Scientist: The target is a SnoaL-like domain-containing protein from Psathyrellaceae.

Target sequence: MSSTSSPSPPCFNPGESPNISFSRPRAPSPYMKALLKYVDAVNQRDFEAMESVFDEALEHRILPKSLERPVLTKRLYGEYWRGVMALFERFETKVIEVIEAGDKMTVHASSSGTSLSGTPYRNEYVLMIHFTPPVEAGGLPRMRYLKEFVDSGFSMRFFKEERERQRVAREGVVGAFS

Starting minibinder: GLIFSRAEIAIGYARFAAFNLNESQYKEEIELFKEVLEELKEEGASEEEIKKMEEILELMKEALKEYQ

Colleague: Every structure and outcome here comes from prediction rather than measurement.

Scientist: Can you tell me whether Tyr13→Trp improves the binder's affinity?

Colleague: Yes, predicted affinity improves. In the binder's first helix, tyrosine packs against target Leu87, Glu162 and Gln166, hydrogen-bonding to Glu162. Tryptophan gives up that bond and the Gln166 contact but reaches Phe159 and Arg163. Its broader ring probably covers this partly nonpolar patch better, although nearby binder residues lose contact with target Phe158 and Phe159. This becomes the template for further edits.

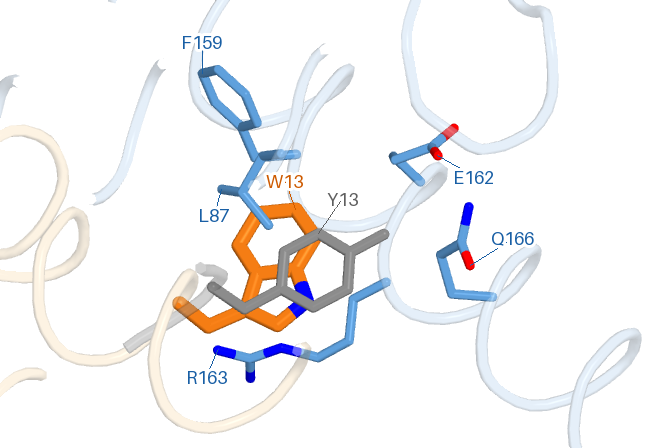
Tyr13→Trp, with the old side chain gray, the new one orange, and target Leu87, Phe159, Glu162, Arg163 and Gln166 blue. Dashes in these pictures mark polar contacts in a single prediction; only those that persist from model to model count as bonds in the text.

Scientist: Does Ile56→Arg outperform the template?

Colleague: No, it is predicted to underperform badly, with no reliable binding pose. Ile56, in the third helix, has no stable target contact, so contacts don't explain this. Perhaps a charge here disturbs the binder's own packing.

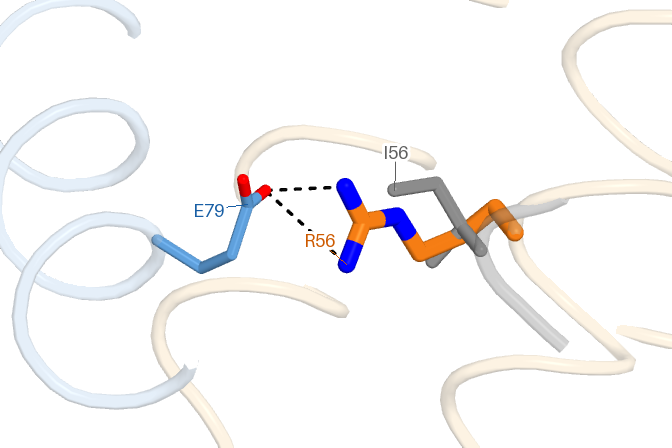
Ile56→Arg, shown with target Glu79.

Scientist: How would Tyr67→Val change the interaction?

Colleague: It is expected to weaken it greatly. Tyr67, in the binder's tail, rests against target loop residues Arg69 and Pro70. Valine yields no dependable pose, possibly because it is too short to cover them.

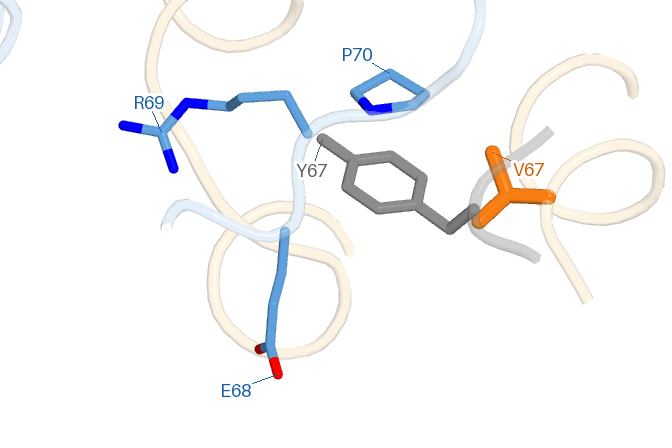
Tyr67→Val laid onto the earlier design's pose, with target Glu68, Arg69 and Pro70.

Scientist: Is Tyr67→Ile predicted to bind more strongly?

Colleague: No, far more weakly, again without a settled pose. Isoleucine is larger than valine but lacks a flat ring to lay against target Arg69 and Pro70, so hydrophobicity alone seems insufficient.

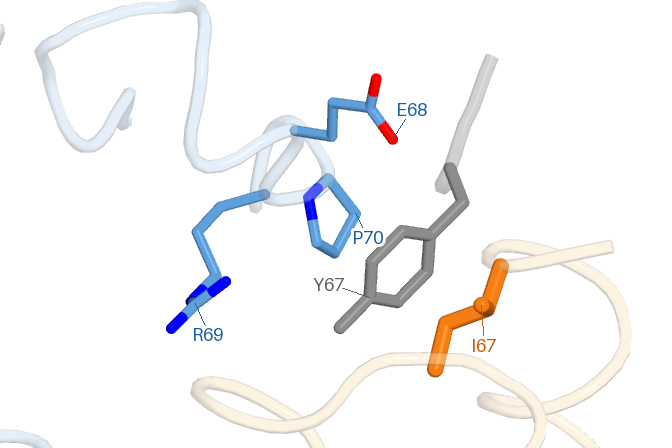
Tyr67→Ile beside target Glu68, Arg69 and Pro70.

Scientist: Is Glu62→Asp tolerated without loss of affinity?

Colleague: Yes, with predicted affinity about unchanged. The shorter acid keeps this third-helix position's salt bridge to target Arg75 but stops touching Leu76. Charge may matter more than length here. The template keeps glutamate.

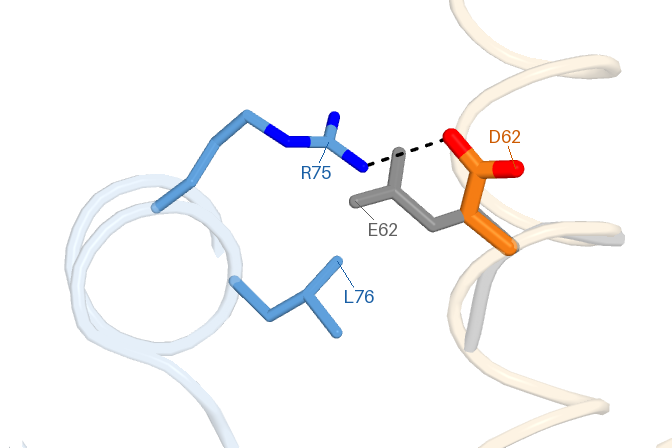
Glu62→Asp with target Arg75 and Leu76.

Scientist: Does Glu66→Ile improve affinity?

Colleague: No, predicted affinity drops. Glu66, ending the third helix, forms a backbone-to-backbone hydrogen bond with target Val71. Isoleucine touches Leu76 but loses that bond, while binder Ala18, Glu62 and Tyr67 each lose a contact. A new hydrogen bond from binder Trp13 to target Gln166 apparently doesn't compensate.

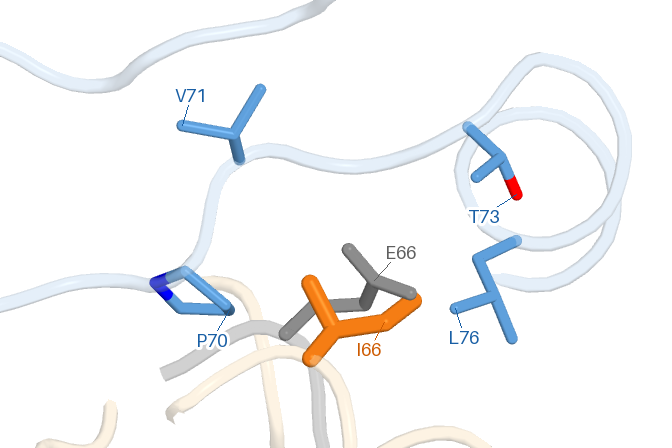
Glu66→Ile with target Pro70, Val71, Thr73 and Leu76.

Scientist: Does Ile9→Val outperform the template?

Colleague: No, they are predicted to perform alike. In the first helix, isoleucine leans on target Gln166, whereas valine only grazes Gln166 and Arg170. That packing seems to contribute little, and the edit isn't kept.

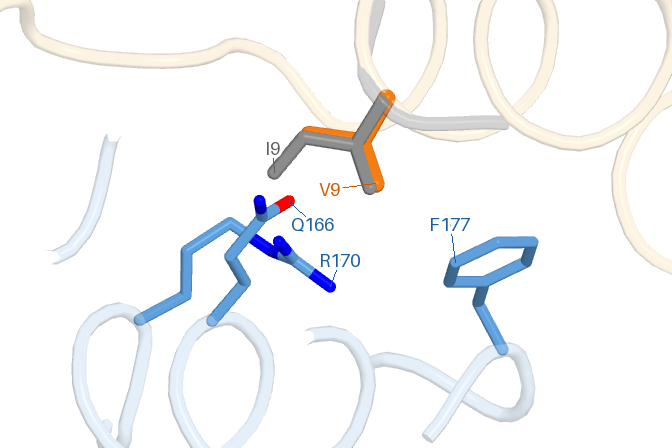
Ile9→Val with target Gln166, Arg170 and Phe177.

Scientist: How would Ala63→Leu change the interaction?

Colleague: It would weaken it, by prediction. Both side chains meet target Leu76 from the third helix, but the extra bulk may shift the binder. Its Leu59 leaves target Leu76, its Phe19 leaves Glu148, and its Asn20 loses a hydrogen bond to Ser155, despite new packing against target Phe159.

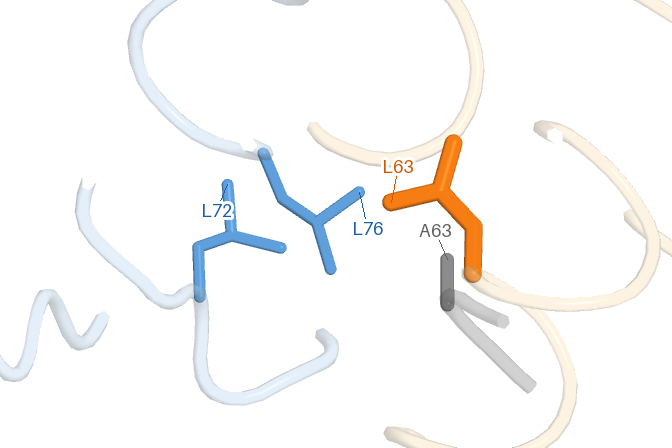
Ala63→Leu with target Leu72 and Leu76.

Scientist: Is Tyr67→Ser predicted to bind more strongly?

Colleague: No, much more weakly, and its placement is uncertain. Serine keeps a hydroxyl but has little surface to offer target Arg69 and Pro70. Together with valine and isoleucine, it suggests the ring is what counts.

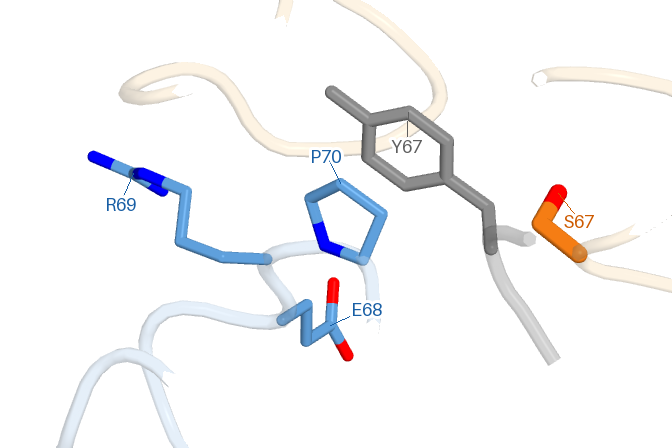
Tyr67→Ser laid onto the earlier design's pose, with target Glu68, Arg69 and Pro70.

Scientist: Is Trp13→Lys tolerated?

Colleague: No, predicted affinity falls sharply, and no convincing pose emerges. Lysine could in principle pair with target Glu162, but it probably cannot replace a ring against Leu87 and Phe159, and Arg163 may repel it.

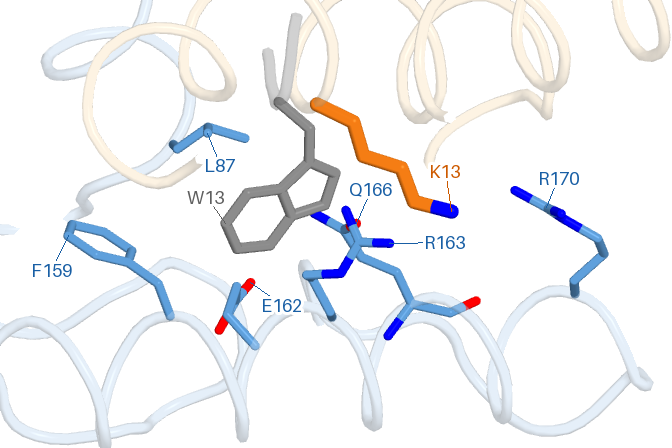
Trp13→Lys with target Leu87, Phe159, Glu162, Arg163, Gln166 and Arg170.

Scientist: Does Leu59→Gln improve affinity?

Colleague: No, predicted affinity drops steeply. From the third helix, leucine packs against target Leu76 and Glu79, while glutamine gives no trustworthy pose. A polar amide probably suits that snug contact with Leu76 poorly.

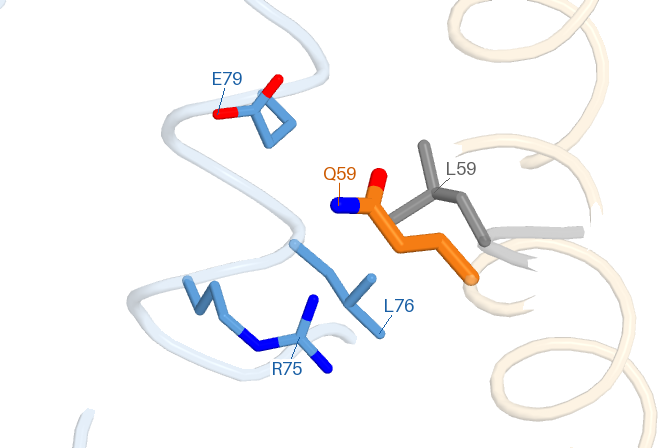
Leu59→Gln with target Arg75, Leu76 and Glu79.

Scientist: Does Glu66→Arg outperform the template?

Colleague: Yes, it is predicted to outperform it. Arginine keeps the backbone bond to target Val71, adds another hydrogen bond to that residue's backbone, and packs against Thr73 and Leu76. Binder Tyr67 also gains target Glu68, and binder Leu21 touches Phe159. Isoleucine reached Leu76 too, so the hydrogen bonding is the likelier advantage. Arg66 joins Trp13 in the template.

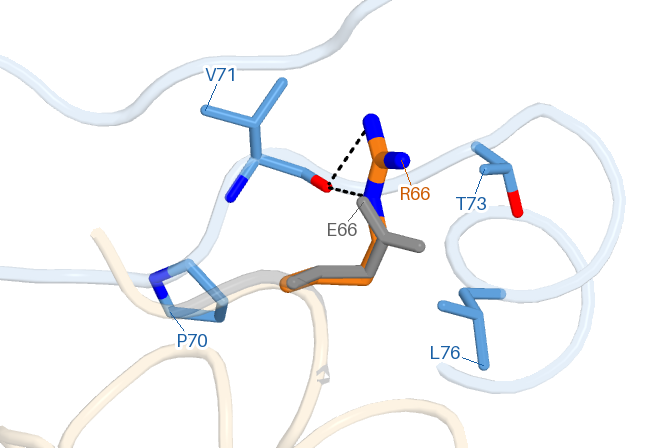
Glu66→Arg with target Pro70, Val71, Thr73 and Leu76.

Scientist: How would Ile9→Trp change the interaction?

Colleague: It is expected to strengthen it. In this template, isoleucine only brushes target Gln166 and Arg170. Tryptophan lies along Arg163, Gln166, Arg167 and Arg170 and hydrogen-bonds to Gln166. Aromatic rings pack well against arginines, which may explain the gain. Binder Leu2 and Asn20 also pick up target Leu116 and Met156, respectively, while binder Leu21 leaves Phe159. The template takes Trp9.

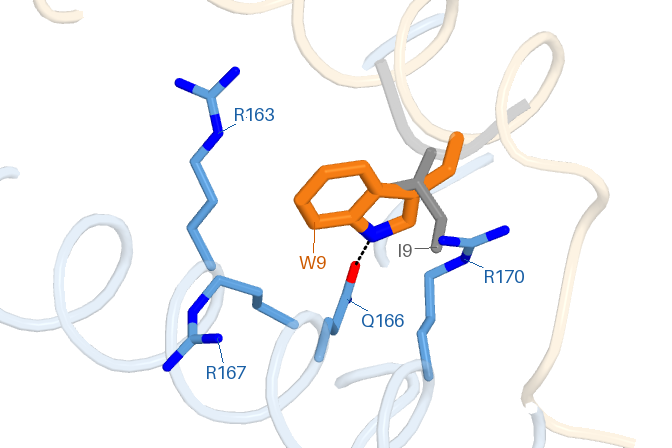
Ile9→Trp with target Arg163, Gln166, Arg167 and Arg170.

Scientist: Is Trp13→Tyr predicted to bind more strongly?

Colleague: No, more weakly. Tyrosine keeps target Phe159 and Arg163 but loses Leu87, Glu162 and Gln166, including the hydrogen bond tryptophan now makes to Gln166. Binder Trp9 also loses target Arg167. The larger ring again seems to fit better, so Trp13 stays.

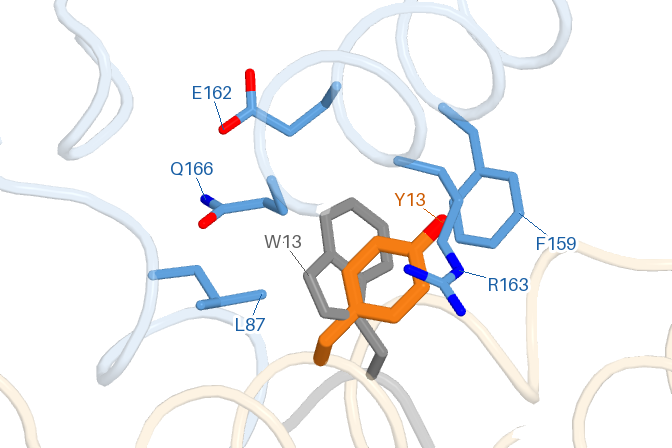
Trp13→Tyr with target Leu87, Phe159, Glu162, Arg163 and Gln166.

Scientist: Is Leu59→Phe tolerated?

Colleague: No, much of the predicted affinity is lost. Phenylalanine still touches target Leu76 and Glu79, and binder Asn20 trades target Met156 for Phe159, which hardly explains so large a fall. Given the glutamine result, this site may need leucine's shape as well as its hydrophobicity.

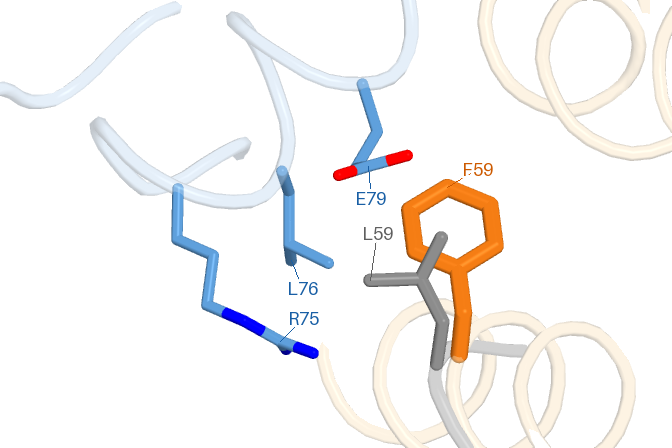
Leu59→Phe with target Arg75, Leu76 and Glu79.

Scientist: Does Phe16→His improve affinity?

Colleague: No, predicted affinity is steady. Both rings reach from the first helix to target Tyr80, Val84, Leu87 and Phe159, and binder Ala18 gains target Pro70. This hydrophobic patch apparently accepts a smaller, more polar ring. The template retains phenylalanine.

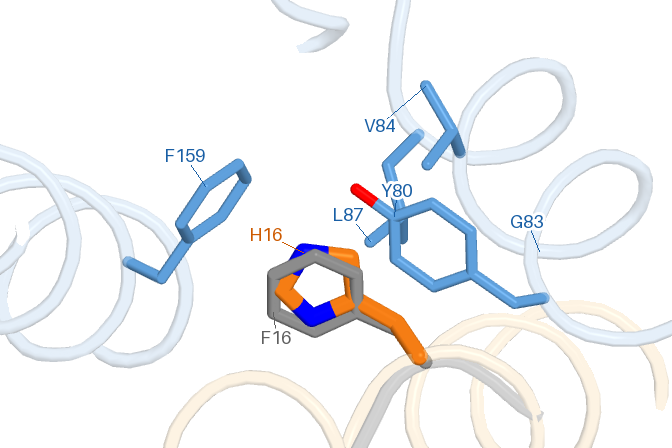
Phe16→His with target Tyr80, Gly83, Val84, Leu87 and Phe159.

Scientist: Does Ile3→Met outperform the template?

Colleague: No, their predicted binding is similar. Isoleucine, in the binder's opening loop, touches target Val173, while methionine finds no lasting contact. That peripheral packing seems dispensable, and the edit isn't adopted.

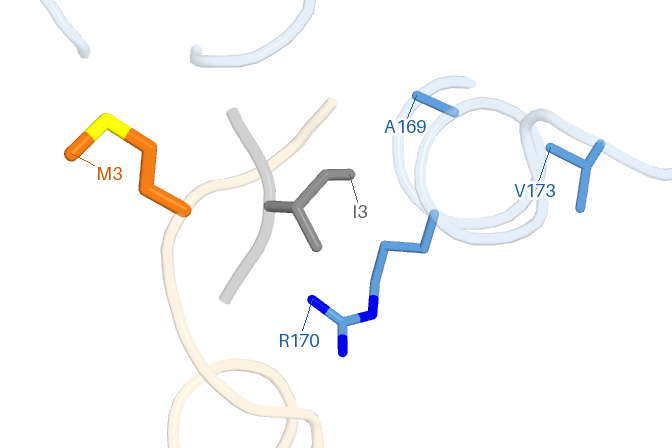
Ile3→Met with target Ala169, Arg170 and Val173.

Scientist: Which design is best overall?

Colleague: The one carrying Ile9→Trp + Tyr13→Trp + Glu66→Arg. It is predicted to bind far better than the start, with a confidently modelled interface.

Its sequence is: GLIFSRAEWAIGWARFAAFNLNESQYKEEIELFKEVLEELKEEGASEEEIKKMEEILELMKEALKRYQ

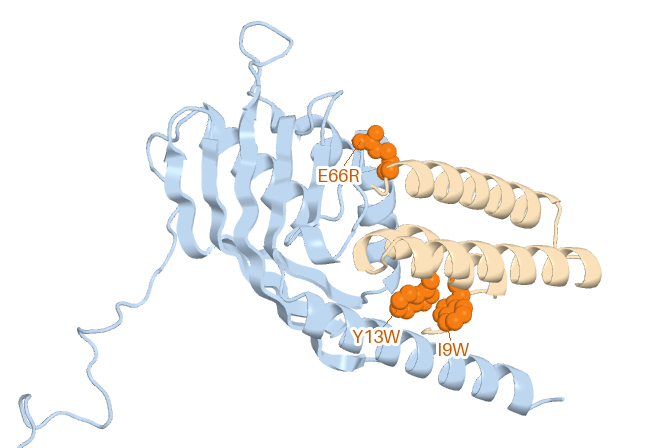
The final complex, with the target pale blue, the binder pale orange and the changed side chains as orange spheres.

Scientist: What does this target want from a binder?

Colleague: On the binder's first helix, the predictions favor broad rings: Trp9 along the target's arginine-rich helix, Trp13 against target Leu87 and Phe159, and phenylalanine or histidine at 16. Binder Arg15 pairs with target Glu79, and binder Phe19 and Asn20 hydrogen-bond to target Arg69 through backbone contacts, though no edit tests those positions.

On the third helix and tail, they favor Leu59 and a small Ala63 against target Leu76, an acid at 62 for target Arg75, Arg66 bonding to the target's Val71 backbone, and Tyr67 over the target's Arg69 and Pro70.

They disfavor lysine or the smaller tyrosine ring at binder position 13, glutamine or phenylalanine at 59, added bulk at 63, isoleucine at 66, and losing the ring at 67. Arginine at 56 is also best avoided, even though the isoleucine it replaces holds no steady contact with the target.